Q: A histidine on a target helix, flanked by leucines, marks this site on a glycerol dehydratase reactivase beta/small subunit family protein from Oscillospiraceae. The binder is a nanobody, numbered sequentially along its chain.

Target: MRPVEQERPTIKVFVASGYGRPATLLMLLHGIEEESIPFQVLEEQKGDAVALAWEASHQSRLEVGLGLDHDKLALHFGKLEADHPLFVISARSPEEQVRAIGANAARLVKKLPFKPLERQEEVNR

Starting nanobody: QVQLQESGGGLVQAGGSLRLSCAASGSNIINDYVGWYRQAPGKQREFVAISYREDLEYAGSVKGRFTISRDNAKNTVYLQMNSLEPEDTAVYYCNVLRGSRFYWGQGTQVTVSA

In silico complex, binder last:
Amino acid sequence: MRPVEQERPTIKVFVASGYGRPATLLMLLHGIEEESIPFQVLEEQKGDAVALAWEASHQSRLEVGLGLDHDKLALHFGKLEADHPLFVISARSPEEQVRAIGANAARLVKKLPFKPLERQEEVNR
Amino acid sequence: QVQLQESGGGLVQAGGSLRLSCAASGSNIINDYVGWYRQAPGKQREFVAISYREDLEYAGSVKGRFTISRDNAKNTVYLQMNSLEPEDTAVYYCNVLRGSRFYWGQGTQVTVSA
Repeated sequence: MRPVEQERPTIKVFVASGYGRPATLLMLLHGIEEESIPFQVLEEQKGDAVALAWEASHQSRLEVGLGLDHDKLALHFGKLEADHPLFVISARSPEEQVRAIGANAARLVKKLPFKPLERQEEVNR
Repeated sequence: QVQLQESGGGLVQAGGSLRLSCAASGSNIINDYVGWYRQAPGKQREFVAISYREDLEYAGSVKGRFTISRDNAKNTVYLQMNSLEPEDTAVYYCNVLRGSRFYWGQGTQVTVSA
């Protein structure tokens, strides 16, 4: 006998239209999976990473959203202003940083300390 | 629900080739993220290759030597491994992401001897 399905609150992960970096997406999702919080991926979204993360946080009953575009990965929280995400890193960040921003989305839900993320401000010239 | 079974591992000399297979059952995986990961003793599991629709990606250490492919009629994903090196020795895992859930195979051992 099948149990009645219930929708669980999830972290929302919005992926921009034409997103072509599946390894990066899965790395981030493994970070969430390691912290045991449910997530839902919505693909083909319109907007940049920060806008997507903000929209995702407002569609999440957990108020936590992630946004991915070709350039950046962003973590947002529903109580923050749209242009002030909690974290932003390069989409080309090392694997451990990509995994960490995913883990931090879950840690935000659990109210646990964040894993450190390196700032992506300097261009090496 | 998807169940994954890897096969094709074994012992091979450096410079040799192997083809790994990941047979999926329960439902087709045509529209899923499908990939290969590996874990060597004492190391963290690392990305090897992934396929999603038209998009393919490879780890830098295997690019040009490994090729991921699919046979949709057999609901199977392959990893062709050429020019194998001792550093490729690991347990190789098939992985599928469908919607909100990861599915993992049990792994297949690949051992490359000098």

What kind of evidence do we have?

A: Every structure and binding effect here is computed rather than measured. Each design is compared with the parent sequence, the best one so far.

Q: The binder's S100, in CDR3, hydrogen-bonds to the backbone of target F39. Does S100N weaken or strengthen binding?

A: It greatly strengthens predicted binding and joins the parent sequence. N100 rests against target F39 and Q40 and bonds to V41's backbone. The longer amide probably reaches this strand better.

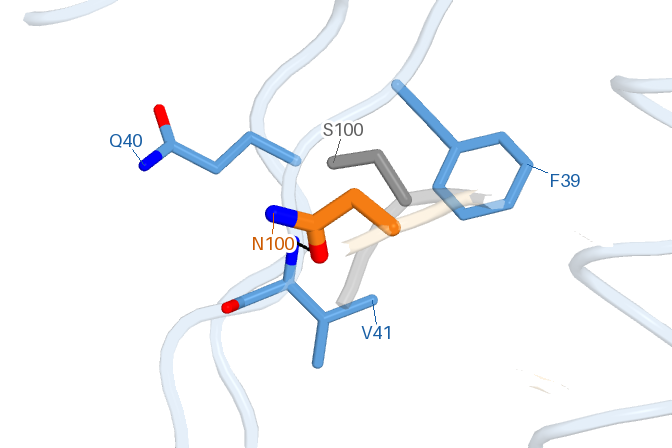
S100N beside target F39, Q40 and V41, with the old side chain gray, the new one orange and target residues blue. Dashes in these pictures mark polar contacts in a single prediction; only those that persist from model to model count as bonds in the text.

Q: Binder F102, in CDR3, touches target L26, L29, H30, E33 and F39. Is F102Y a good or bad idea?

A: Bad; predicted binding drops sharply, and no reliable binding arrangement emerges. This largely hydrophobic patch may have no room for the added hydroxyl.

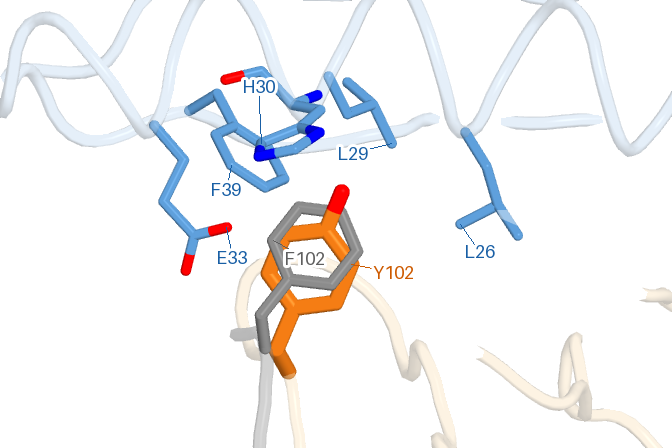
F102Y with target L26, L29, H30, E33 and F39.

Q: Binder E57, in CDR2, contacts target R21, P22 and A23, bonding to A23's backbone. Does E57D retain, exceed or fall short of the parent's binding?

A: It falls far short in the prediction. D57 keeps P22 and the A23 bond but loses R21, probably for lack of reach. Other contacts shift, and the hydrogen bonds from binder Y52 to target E43 and binder N95 to target H30 disappear.

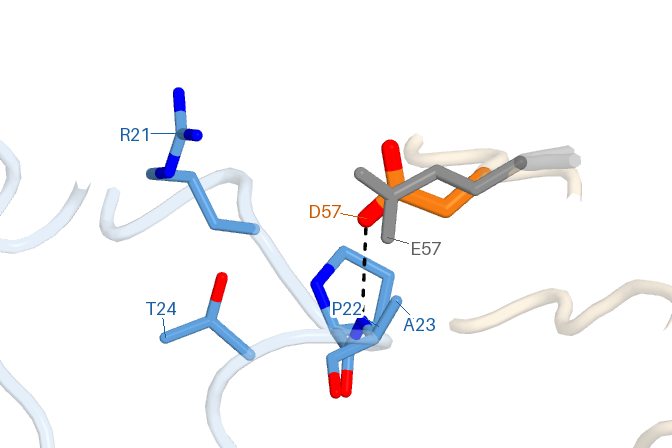
E57D with target R21, P22, A23 and T24.

Q: Binder Y33, in CDR1, lies against target P22, L25 and L26 and hydrogen-bonds to E43. How does Y33V alter recognition?

A: Predicted recognition is much worse, with no dependable placement on the target. Valine lacks the hydroxyl and is probably too short to cover that surface.

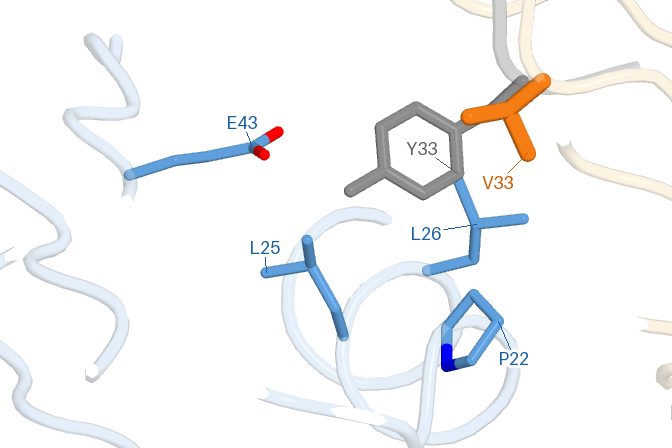
Y33V with target P22, L25, L26 and E43.

Q: Does Y33H, putting a smaller ring at those same contacts, weaken or strengthen binding?

A: It greatly weakens modelled binding. H33 touches only target L26, and the N95 bond to target H30 goes. Histidine apparently cannot span the hydrophobic surface and reach E43.

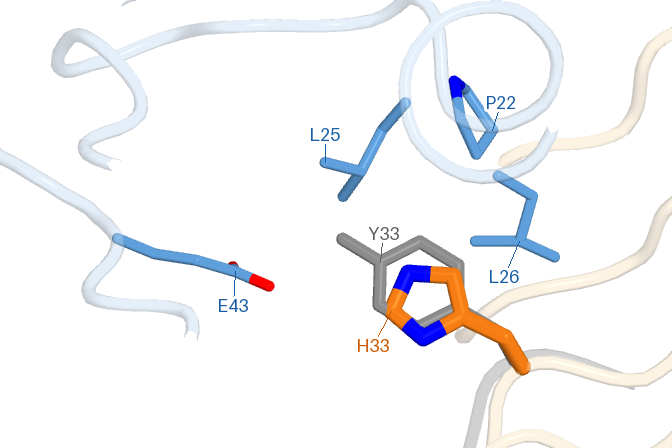
Y33H with target P22, L25, L26 and E43.

Q: Is E57I, where the binder's glutamate meets target R21 through A23, a good idea?

A: No, expected affinity falls steeply, and the complex is uncertain. Isoleucine can neither complement arginine's charge nor hydrogen-bond through its side chain, which may explain the loss.

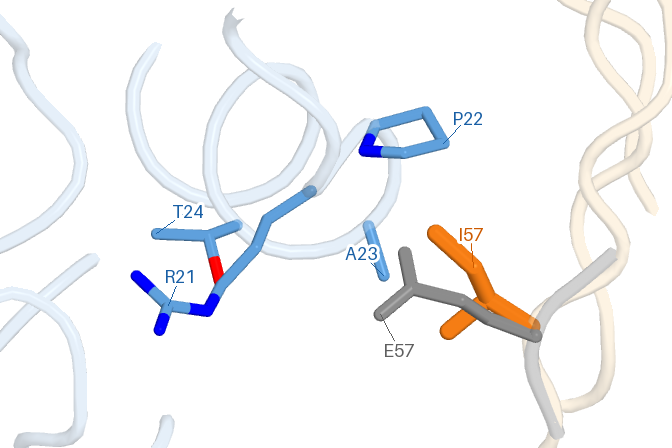
E57I laid onto the parent's pose, with target R21, P22, A23 and T24.

Q: Binder I50, in CDR2, sits against target P22, A23 and L26. How does I50Y measure up to the parent?

A: It is predicted to fall far short, without a trustworthy docked structure. The large ring likely crowds the helix.

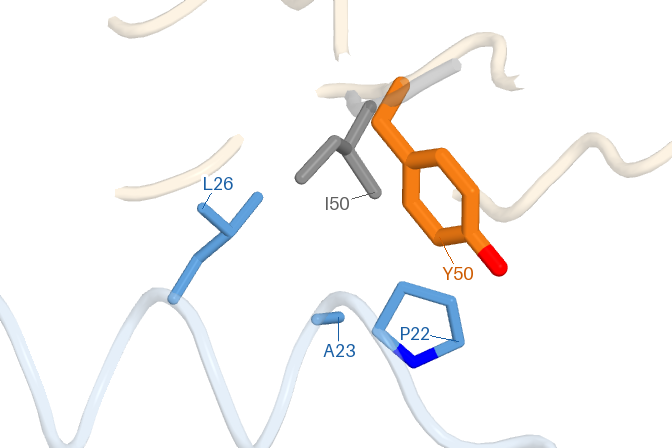
I50Y with target P22, A23 and L26.

Q: Binder G99, in CDR3, makes no lasting target contact. How does G99N alter recognition?

A: Predicted recognition improves, so G99N joins S100N in the parent sequence. N99 makes no lasting contact either, leaving the gain unexplained by contacts. Replacing a flexible glycine might steady the loop.

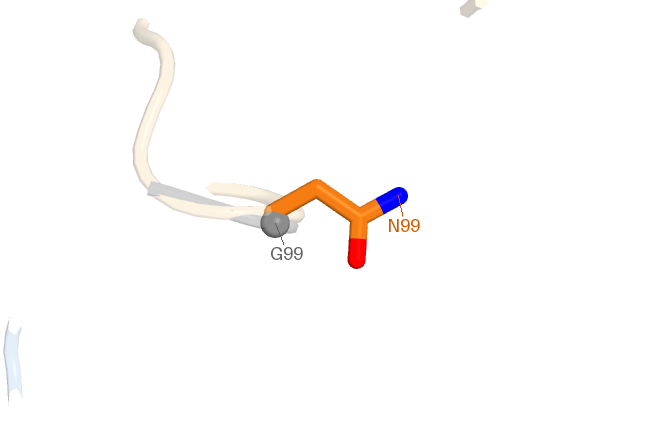
G99N, with no target residue close enough to draw.

Q: Does I50A, trimming the side chain that meets target P22, A23 and L26, weaken or strengthen binding?

A: It weakens computed binding. A50 keeps P22 and A23 but loses L26, and binder Q44 and N95 lose hydrogen bonds to target R99 and H30. Alanine probably underfills the space that tyrosine seems to crowd.

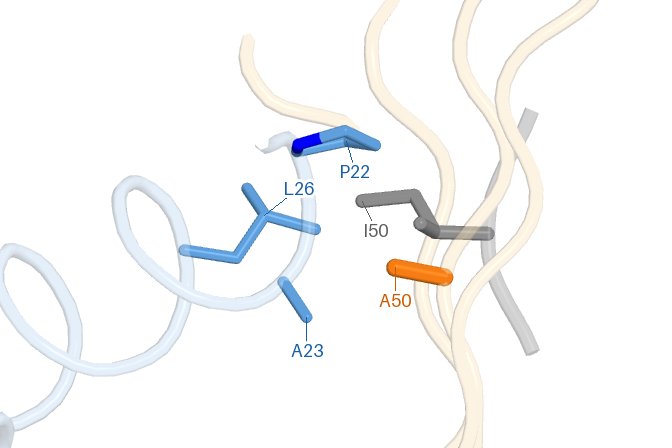
I50A with target P22, A23 and L26.

Q: Is F102W a good or bad idea, at the binder's contact with target L26, L29, H30, E33 and F39?

A: Bad; predicted affinity plunges, and no convincing complex forms. As with tyrosine, extra bulk is a plausible cause.

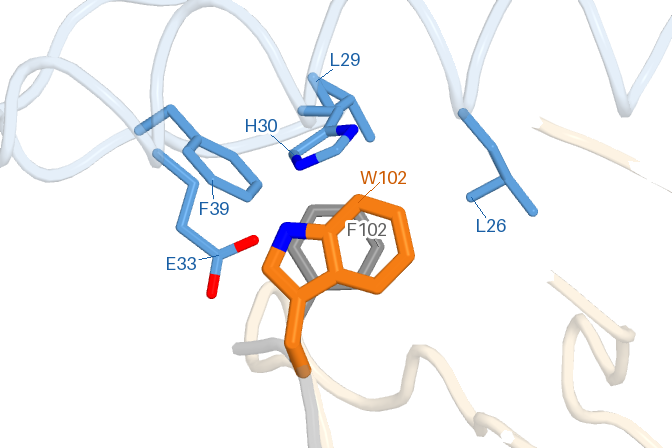
F102W with target L26, L29, H30, E33 and F39.

Q: Binder Y52, in CDR2, hydrogen-bonds to target E43. Does Y52V retain the parent's binding?

A: It falls far short in the model. V52 touches target P22 but offers E43 no hydrogen bond, the likely cost. Target H30 also trades its bond with binder N95 for one with Y37.

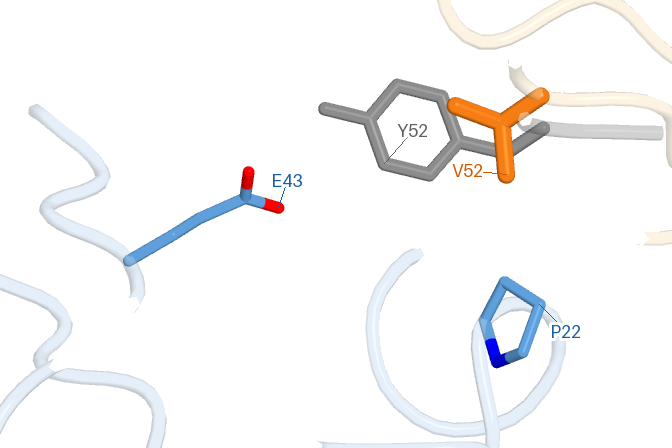
Y52V with target P22 and E43.

Q: How does F102S, replacing the ring that meets target L26 through F39, alter recognition?

A: Predicted recognition worsens greatly, and the binder's position is uncertain. A small polar side chain presumably leaves the hydrophobic patch unfilled.

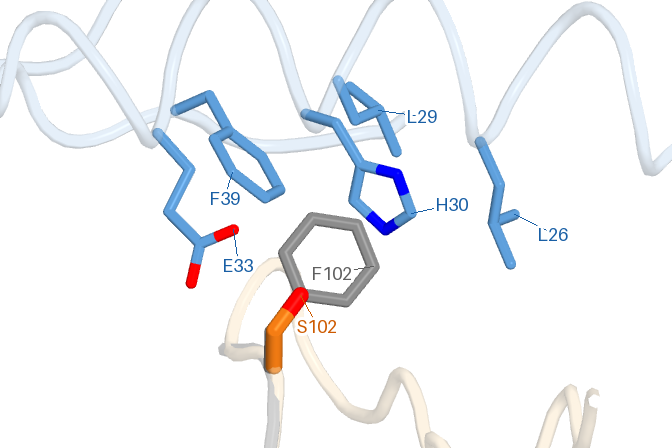
F102S laid onto the parent's pose, with target L26, L29, H30, E33 and F39.

Q: Does Y52K, replacing a hydrogen-bond partner of target E43, weaken or strengthen binding?

A: It weakens predicted binding, though less severely than valine. K52 forms a salt bridge with E43, while binder N95 and L97 lose target H30 and L26. Pairing with E43 seems useful, but flexible lysine may support the interface less well than tyrosine.

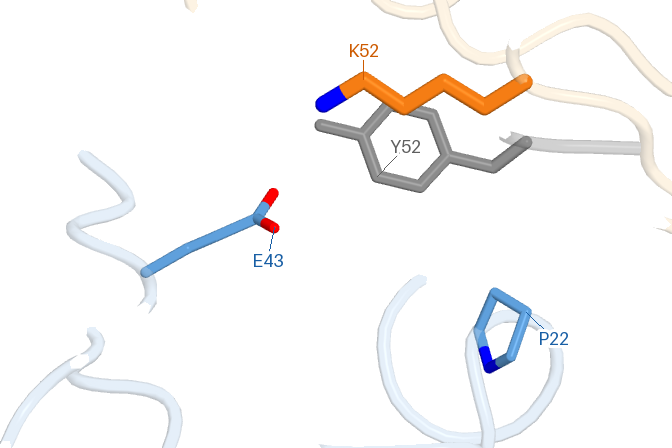
Y52K with target P22 and E43.

Q: With G99N now present, binder F102 has the same target neighbors. Is F102Y a good or bad idea here?

A: Bad again; expected binding drops sharply, with no reliable arrangement. The hydroxyl seems unwelcome in either background.

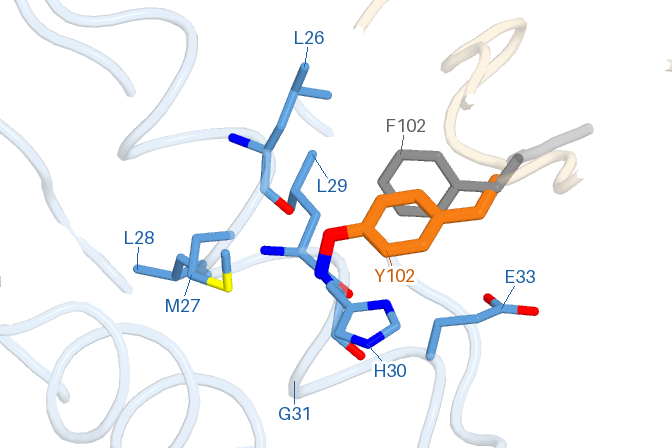
F102Y with target L26 through G31 and E33.

Q: Does F102L, at that patch around target L29 and F39, retain, exceed or fall short of the parent's binding?

A: It exceeds it in the prediction and enters the parent sequence. L102 keeps target L29, H30, E33 and F39 but gives up L26, while binder L97 gains L29. Leucine probably fills the patch without crowding it, where serine is too small and tyrosine and tryptophan too large.

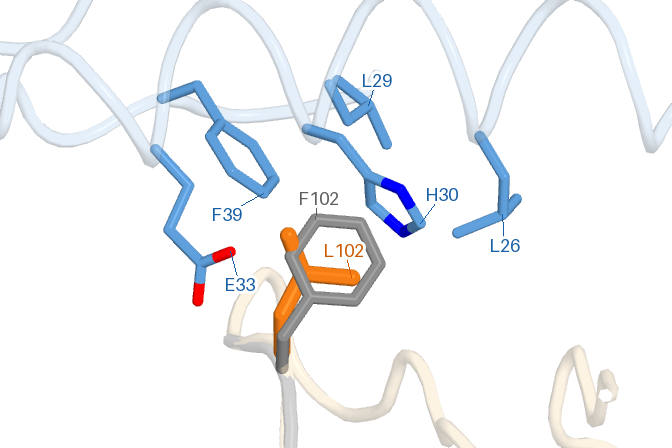
F102L with target L26, L29, H30, E33 and F39.

Q: Binder D55, in CDR2, touches target P22. How does D55G alter recognition?

A: Predicted recognition is about unchanged, and the parent keeps D55. G55 has no lasting target contact, suggesting that the P22 contact here contributes little.

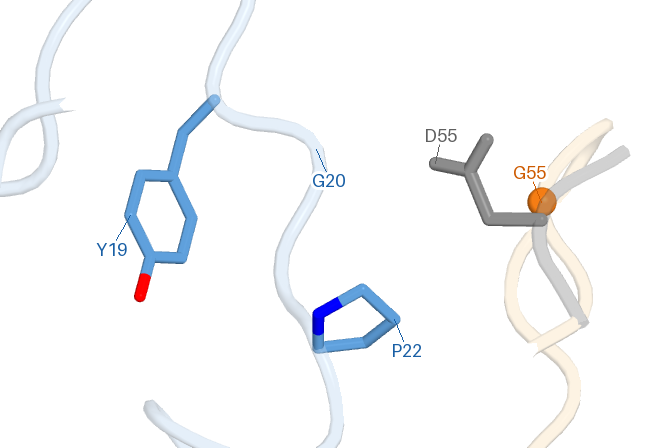
D55G with target Y19, G20 and P22.

Q: Binder Y33 still meets target P22, L25, L26 and E43. Does Y33I weaken or strengthen binding?

A: It weakens modelled binding, though less severely than valine or histidine. I33 keeps P22 and L26 but loses L25 and the E43 bond. Hydrophobic bulk appears to replace only part of what tyrosine supplies.

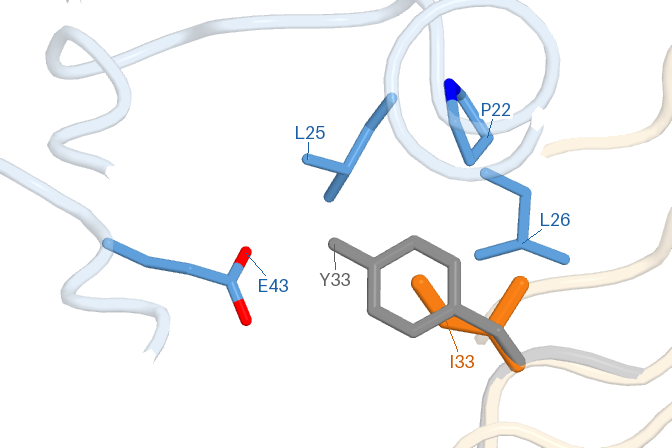
Y33I with target P22, L25, L26 and E43.

Q: Which design is best overall?

A: S100N/G99N/F102L, which has a confidently modelled interface and is predicted to bind far better than the starting nanobody.

Final sequence: QVQLQESGGGLVQAGGSLRLSCAASGSNIINDYVGWYRQAPGKQREFVAISYREDLEYAGSVKGRFTISRDNAKNTVYLQMNSLEPEDTAVYYCNVLRNNRLYWGQGTQVTVSA

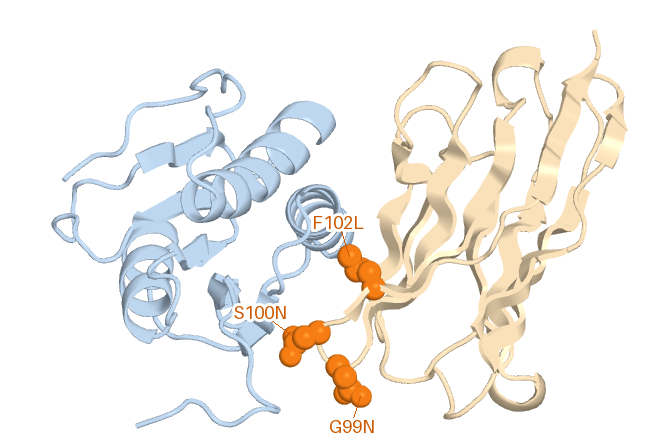
The final complex, with the target pale blue, the binder pale orange and the side chains of S100N, G99N and F102L as orange spheres.

Q: What does this target want from a binder?

A: The predictions favor medium-sized hydrophobic side chains against its helix: binder I50 at target P22, A23 and L26, and binder L102 at target L29, H30 and F39. Binder L97 and W104, never swapped, also cover this face.

Around it, they favor polar groups with the right reach. Binder Y33 and Y52 both hydrogen-bond to target E43, with Y33 also covering P22, L25 and L26. Binder E57 pairs with target R21 and bonds to A23's backbone, while binder N100 bonds to the backbone of target V41. Asparagine also beats glycine at binder position 99, without a steady contact, and D55 looks dispensable.

The predictions argue against large rings at 50, anything bulkier than phenylalanine at 102, very small residues at either, replacing the tyrosines at 33 and 52, and shortening or removing the acid at 57.